# Tuning a nanobody against a DUF2290 domain-containing protein

The starting design is a 113-residue nanobody (VHH) modelled against a DUF2290 domain-containing protein from Actinomycetes, whose sequence here may cover just one domain. All structures and effects on binding below are computer predictions, not laboratory measurements.

Target: MQKISSRAVREDIQNALDYLLDADLCLVANPISVVTKAPFADGTQIESVRFSSYARDEAFLISHGHPGIDQYLAWLKSGSFSAVLFDGSLVQLAYDISLKGEVVGHRLAYMPCPYNVDPNLFAQESLLDVIELYDGSTDIVMRSQMRFDFDPYASAPGHPAAHFTFNSPQCRVACIAPVHVMRFLDFVFRHSYPIQRRFHETFFATSAWKHLGGPVLTTNDRFSPHLSWDIHATMSSAG

Starting nanobody: QVQLQESGGGLVQAGGSLRLSCAASGNTFSKLTMGWYRQAPGKEREFVAAITRRGSTNYADSVKGRFTISRDNAKNTVYLQMNSLKPEDTAVYYCASKSYGYWGQGTQVTVSS

Backbone model:
């Protein structure tokens, strides 16, 4: 098993965000910190790789108004994101890494901007002013939140250790393994920004050989629809 | 603190025009994104228009092309020019800085057919 350090994970995140910033796919990125966390109940010592204002990830809010808008605004206003994409959408990236070099948790979230914002405004106005200009408007774009979670301590029937969540907290689809940041970003861009992904295919294609271990599917999970990929693929397969 | 007072409402025939004003007191007006909102009886308050401190604007689809928001930072005033008024524009119109929670008392606009 290849050892996975918090420093290497931080570098992977930073390199990905630097590319997105340079490519104008990202408006702003927050600093990525490595922070020592309280040990798990079994004494496992961990480091958290995350943005500085990281809060515990909450279940998706179901409101009587515009689904997800309140959560989007709360994250935006508190700076609770790793990055803001070119359309105002938010990305949260957090990993928990044991001192023995294992990924022991992650939380990766894509929160789409609910407004159909004129993209030229981001060049002329602050992010908060642009969003406030649209706050309360009826020009709403209905897109789904996406989350990839890894939490083996919360694993149970109906709650796989690695899973994809969309729509609501009860909509969990098991995943074969913990998700590398490049695989998460490739998934988001394939499904939300296919044009931009196509123009940056070389960058996103590297996700195919970026791995964080696995498999973590149980026997019961394998009998239901689940997300799988080749967790052993390498770049050296050309031969 | 900012206090907001709307004026310029009244009764007007369909197709007519009105100009609403929102006078602000306090030292921070020039730093605020300002907006107009309206509420018809029995309905939720809805967005009409907003303007940033630098003059970028956004409008509800129902008023686009008919209403114009503007501001005069020297006079601490936001304006809403309403042209081609329709009976469905009948409402109490509020001036606000929504992110700071500042709201005026509202001014009634009634458009008769």
């Amino acid at each position: 098993m290849q050892k996975i350090s918090s420093r290497a994970v931080r570098e992977d995140i930073q390199n990905a965000l630097d590319y997105l910033l340079d490519a104008d796919l990202c408006l702003v990125a927050n600093p990525i910190s490595v922070v020592t966390k309280a040990p798990f109940a079994d004494g496992t010592q961990i480091e958290s790789v995350r943005f500085s204002s990281y809060a515990r990830d909450e279940a998706f809010l179901i409101s009587h108004g515009h689904p997800g808008i309140d959560q989007y605004l709360a994250w935006l206003k508190s700076g609770s994101f790793s990055a803001v994409l070119f359309d105002g959408s938010l990305v949260q990236l957090a990993y928990d890494i044991s001192l023995k070099g294992e990924v022991v948790g992650h939380r990766l979230a894509y929160m789409p901007c609910p407004y159909n914002v004129d993209p030229n405004l981001f060049a002329q106005e602050s992010l908060l002013d642009v969003i406030e200009l649209y706050d309360g408007s009826t020009d709403i774009v209905m897109r789904s939140q996406m989350r990839f979670d890894f939490d083996p301590y919360a694993s149970a029937p109906g709650h796989p250790a690695a899973h994809f969540t969309f729509n609501s907290p009860q909509c969990r689809v098991a995943c074969i393994a913990p998700v590398h940041v490049m695989r998460f970003l490739d998934f988001v861009f394939r499904h939300s920004y296919p044009i931009q992904r196509r123009f940056h295919e070389t960058f996103f294609a590297t996700s195919a050989w970026k791995h964080l271990g696995g498999p973590v599917l149980t026997t019961n999970d394998r009998f239901s629809p689940h997300l799988s990929w080749d967790i052993h693929a390498t770049m050296s397969s050309a031969g | 603190q900012v206090q907001l007072q709307e004026s310029g409402g009244g009764l007007v025939q369909a197709g007519g025009s009105l100009r609403l004003s929102c006078a602000a007191s306090g030292n921070t007006f020039s730093k605020l994104t300002m907006g107009w909102y309206r509420q018809a009886p029995g309905k939720e308050r809805e967005f009409v228009a907003a303007i940033t401190r630098r003059g970028s604007t956004n409008y509800a689809d129902s008023v686009k092309g008919r209403f114009t928001i503007s501001r005069d930072n020297a006079k601490n005033t936001v304006y809403l020019q309403m042209n081609s008024l329709k009976p469905e524009d009948t409402a109490v119109y509020y001036c606000a800085s929504k992110s700071y929670g500042y709201w005026g008392q509202g001014t009634q606009v009634t458009v008769s057919s």

With each chain numbered sequentially, the nanobody sits on an acidic target helix and its flanking loops. In CDR2, Thr52 and Ser56 hydrogen-bond to target Glu125, while Arg54 and Asn58 bond to the backbone of target Gln124 and Leu133, respectively. Thr33 in CDR1 rests on target Glu132. In CDR3, Ser99 hydrogen-bonds to that same glutamate, and Lys98 forms a salt bridge with target Asp135. Framework Phe47 covers target Gly136 and Ser137.

This design is the first lead, and each variant is made from, and compared with, the current lead.

## 1. Ile51→Tyr and Thr57→Ile

This CDR2 pair is predicted to weaken binding severely. Both original residues only graze target Leu133, and the variant has no reliable docked position. Losing such light contacts hardly explains the result. Position 51 usually faces into a nanobody's core, so tyrosine might disturb the loop's support.

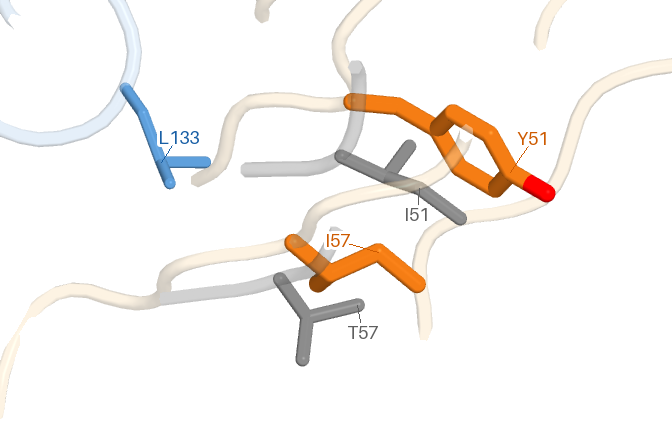
Ile51→Tyr and Thr57→Ile near target Leu133, with old side chains gray, new ones orange and target residues blue. These views use one predicted model apiece and draw its polar contacts as dashes; some don't hold up in repeat predictions, and the text doesn't count them.

## 2. Thr57→Ile

On its own, this mutation leaves predicted binding about the same, and it is not kept. Isoleucine brushes target Leu133 as lightly as threonine does. That points to Tyr51, alone or in combination, as the problem in the previous variant.

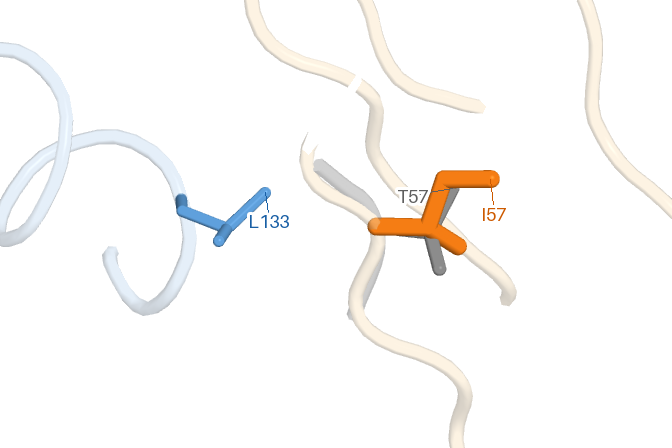
Thr57→Ile beside target Leu133.

## 3. Asn58→Lys and Tyr100→Leu

Together these are predicted to improve binding, and the variant becomes the current lead. Lys58 gives up asparagine's hydrogen bond to the target's Leu133 backbone, but still lies against Leu133 and Tyr134 and reaches Asp139 to form a salt bridge. Neither residue at CDR3 position 100 makes lasting target contact. The salt bridge is a tempting explanation, but this pair cannot show which mutation matters.

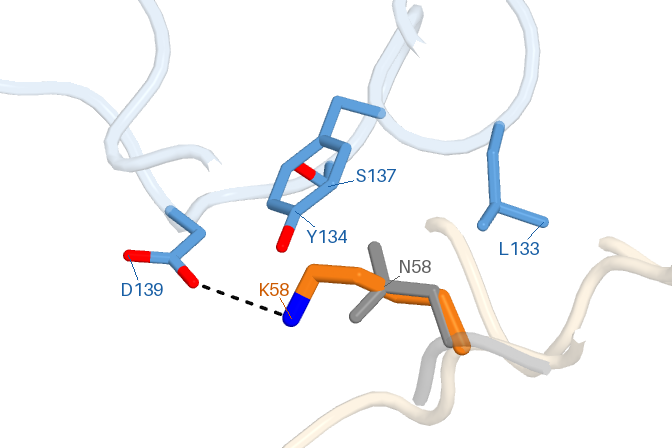
Asn58→Lys with target Leu133, Tyr134, Ser137 and Asp139.

## 4. Thr33→Lys

The variant is expected to be a much weaker binder. Threonine sits against target Glu132, whereas with lysine the model finds no convincing complex. A positive charge looks attractive beside glutamate, but the long side chain may not fit this close to the helix.

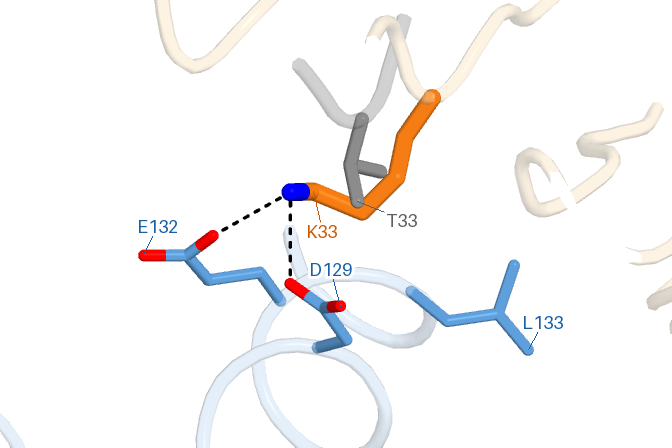
Thr33→Lys with target Asp129, Glu132 and Leu133.

## 5. Ala50→Ile and Ser99→Leu

Predicted binding is greatly impaired, and the docking becomes uncertain. In the current lead, Ala50 of CDR2 just reaches target Leu133, and Ser99 hydrogen-bonds to target Glu132. Isoleucine could crowd the first site, and leucine lacks serine's hydroxyl, but the effects cannot be separated.

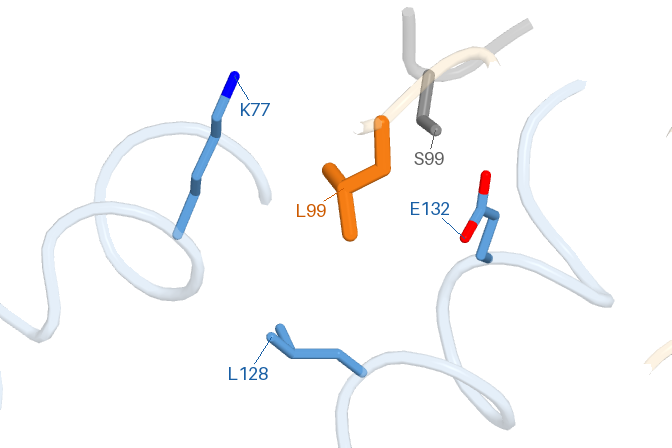
Ser99→Leu with target Lys77, Leu128 and Glu132.

## 6. Ser56→Arg

This mutation is predicted to weaken binding sharply. Serine's hydrogen bond to target Glu125 gives way to a complex the model cannot place with confidence. Arginine could pair with glutamate in principle, but this spot seems to suit a short hydrogen-bond donor.

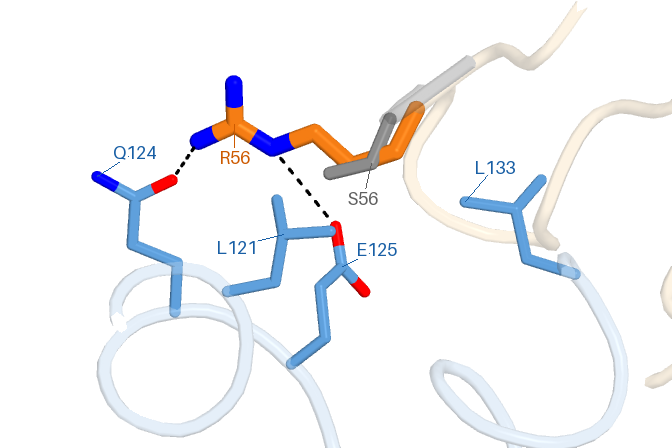
Ser56→Arg with target Leu121, Gln124, Glu125 and Leu133.

## 7. Arg54→Tyr

The tyrosine variant is predicted to bind worse. Both side chains lie against target Glu125, and Arg54 shows no bond to Gln124 in this lead, so the contacts do not explain the loss. A rigid aromatic ring may simply suit this loop poorly.

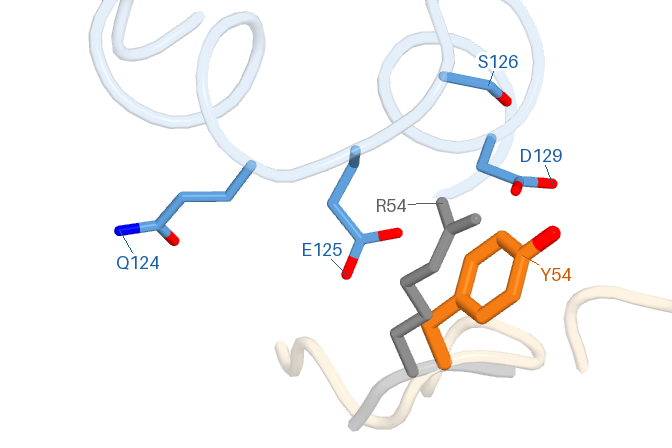
Arg54→Tyr with target Gln124, Glu125, Ser126 and Asp129.

## 8. Thr52→Gly and Lys58→Asn

This combination is expected to be a far weaker binder, with no dependable binding geometry. Glycine removes the side chain that hydrogen-bonds to target Glu125 and touches Leu133, while asparagine removes the charge that pairs with target Asp139. Since the starting design docks with Asn58, Gly52 is the likelier cause, though it is not tested alone.

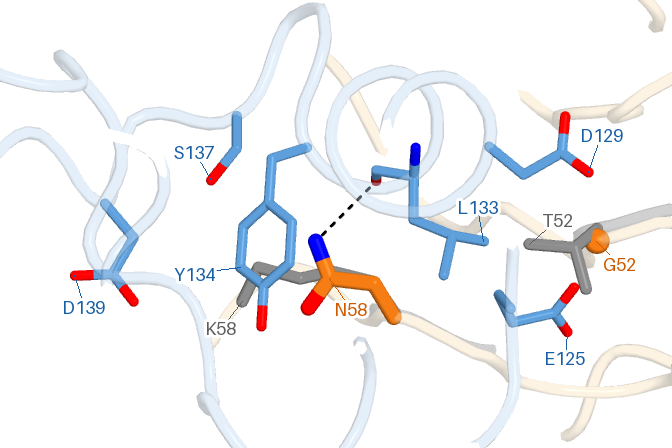
Thr52→Gly and Lys58→Asn with target residues including Glu125, Leu133, Tyr134 and Asp139.

## 9. Thr33→Val

Valine is predicted to strengthen binding, and it joins Lys58 and Leu100 in the current lead. It keeps threonine's contact with target Glu132 and adds Asp129, while the nanobody's Lys58 now also touches target Ser137.

Valine has nearly the same shape as threonine, with a methyl replacing the hydroxyl. That hydroxyl makes no hydrogen bond to the target, so a nonpolar group probably nestles against the helix at a lower cost in shedding water.

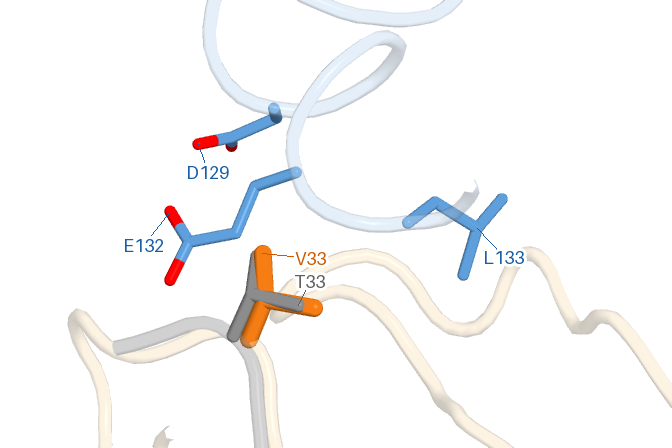
Thr33→Val with target Asp129, Glu132 and Leu133.

## 10. Val33→Ile and Ser56→Gln

These mutations are predicted to impair binding heavily. Val33's fit against target Asp129 and Glu132 and Ser56's bond to target Glu125 are replaced by an unsettled complex. Both side chains grow at positions where longer residues have already fared badly, so crowding at either is plausible.

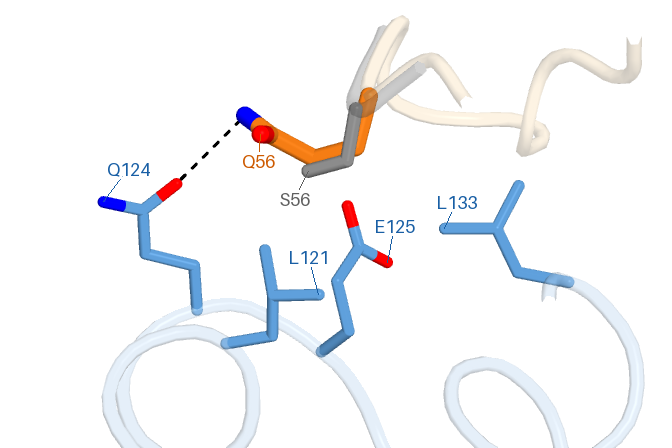
Ser56→Gln with target Leu121, Gln124, Glu125 and Leu133.

## 11. Ser99→Ile

Here the nanobody is predicted to bind worse. Isoleucine still touches target Glu132 and extends to Lys77, but serine's hydrogen bond to Glu132 disappears. The modest extra packing apparently fails to make up for it.

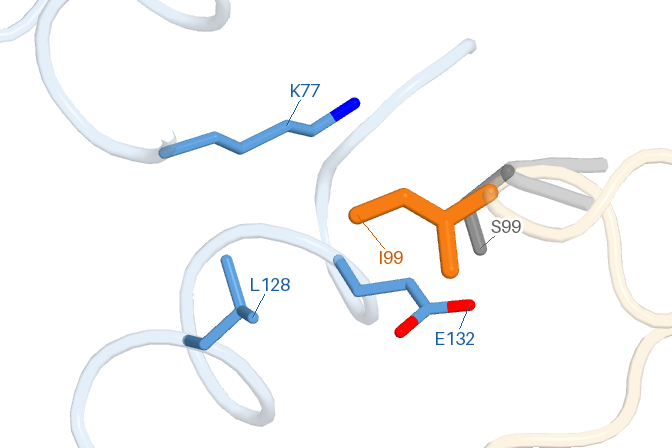
Ser99→Ile with target Lys77, Leu128 and Glu132.

## 12. Thr52→Arg and Ser56→Tyr

The pair is predicted to weaken binding drastically, and no trustworthy complex emerges. Both small hydroxyl residues that grip target Glu125 are exchanged for bulky ones. The new side chains can donate hydrogen bonds too, but probably not from the same close range. Either mutation could be responsible.

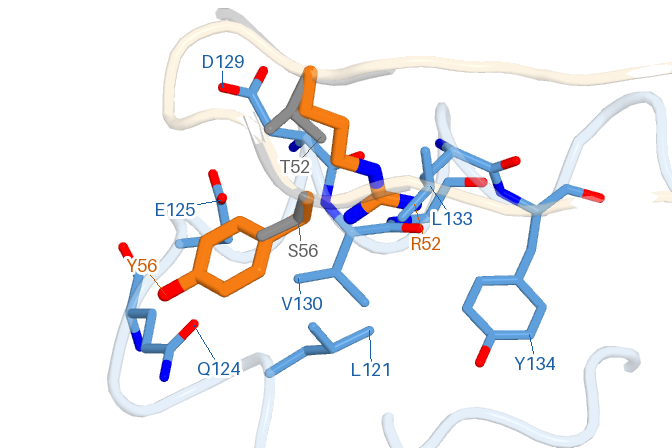
Thr52→Arg and Ser56→Tyr laid onto the earlier design's pose, with target residues including Gln124, Glu125, Asp129 and Leu133.

## 13. Lys58→Asn

This reversion is predicted to bind about equally well, so the current lead retains lysine. Asparagine loses contact with target Ser137 and Asp139, salt bridge included, but recovers the hydrogen bond to the Leu133 backbone. Both residues lie against target Leu133 and Tyr134. The two arrangements look interchangeable here, which cautions against crediting the salt bridge alone for variant 3.

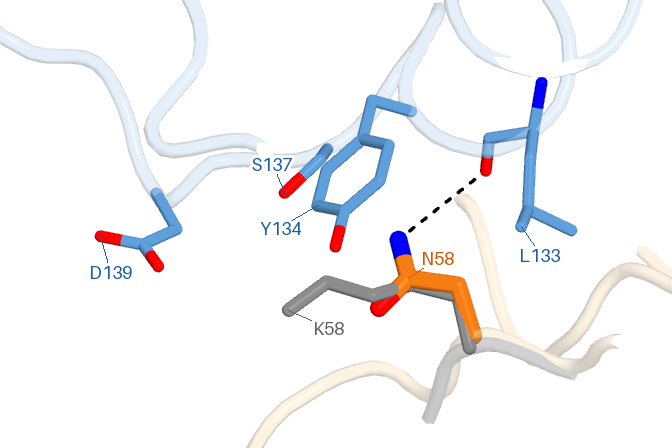
Lys58→Asn with target Leu133, Tyr134, Ser137 and Asp139.

## 14. Arg54→Glu and Ser99→Ala

The double mutant is expected to be a weaker binder. Glu54 remains against target Glu125 but lacks the bond to the Gln124 backbone that arginine makes in this lead. Ala99 touches target Glu132 without hydrogen-bonding to it. Either lost bond could contribute, as could repulsion between Glu54 and the acidic surface.

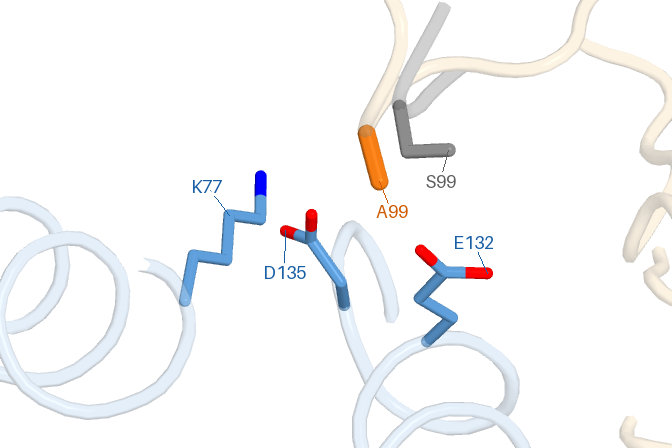
Ser99→Ala with target Lys77, Glu132 and Asp135.

## 15. Ser99→Trp

Tryptophan is predicted to improve binding and is carried into the current lead. Where serine meets only target Glu132, tryptophan also lies against Leu73, Lys77, Leu128, Ile131 and Asp135. It hydrogen-bonds to Glu132 through its backbone and adds a hydrogen bond to Asp135.

The broad indole ring seems to cover a largely hydrophobic patch between helices while offering an NH to the polar rim. Isoleucine and leucine have neither that reach nor a side-chain donor.

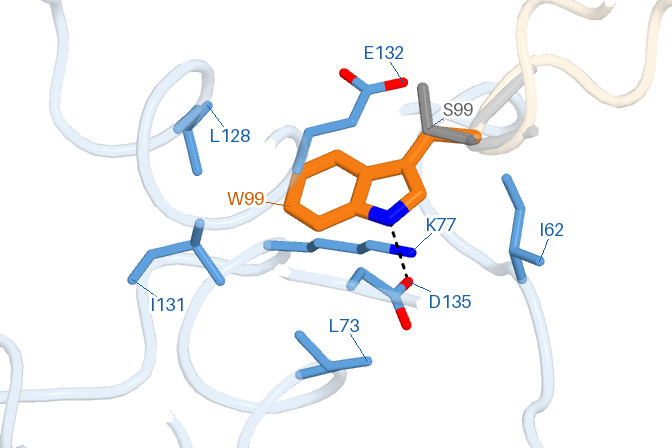
Ser99→Trp, with the old binder laid onto the new pose, among target residues including Leu73, Lys77, Leu128, Ile131, Glu132 and Asp135.

## 16. Arg54→Leu

Predicted binding is essentially unchanged, and arginine stays. Both residues simply rest against target Glu125. A positive charge therefore seems dispensable here, and tyrosine's earlier penalty may have more to do with shape.

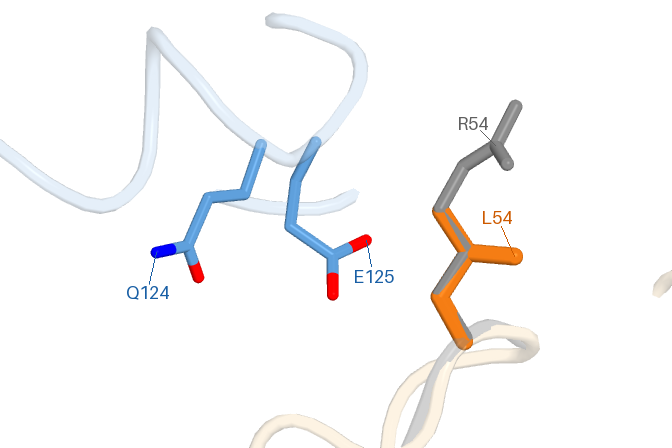
Arg54→Leu with target Gln124 and Glu125.

## What this target wants from a binder

The best design overall is variant 15, carrying Thr33→Val, Asn58→Lys, Ser99→Trp and Tyr100→Leu. It is predicted to bind far better than the start, although its modelled interface is only moderately confident.

Final nanobody: QVQLQESGGGLVQAGGSLRLSCAASGNTFSKLVMGWYRQAPGKEREFVAAITRRGSTKYADSVKGRFTISRDNAKNTVYLQMNSLKPEDTAVYYCASKWLGYWGQGTQVTVSS

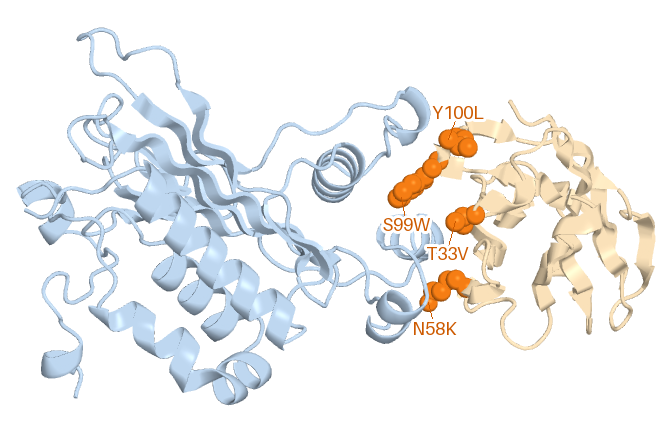
The whole final complex, with the target pale blue, the nanobody pale orange and side chains that differ from the start as orange spheres.

The predictions favor tryptophan at nanobody position 99, covering target Leu73, Leu128 and Ile131 while bonding to Glu132 and Asp135. They favor compact, nonpolar valine at 33, against target Asp129 and Glu132, and keeping the short hydroxyl residues Thr52 and Ser56 on target Glu125.

The final model also has salt bridges from nanobody Arg53 to target Asp129 and from Lys98 to target Asp135, plus Phe47 over the target's Gly136–Ser137 loop, though none of these nanobody positions is varied. There is latitude for lysine or asparagine at 58, arginine or leucine at 54, and threonine or isoleucine at 57. Leu100's own contribution is unresolved.

The predictions argue against lysine at 33, arginine at 56, tyrosine at 54, isoleucine at 99 and, less directly, tyrosine at 51. Acidic as this surface is, they favor a close fit over added positive charge, with the extra bulk placed at position 99.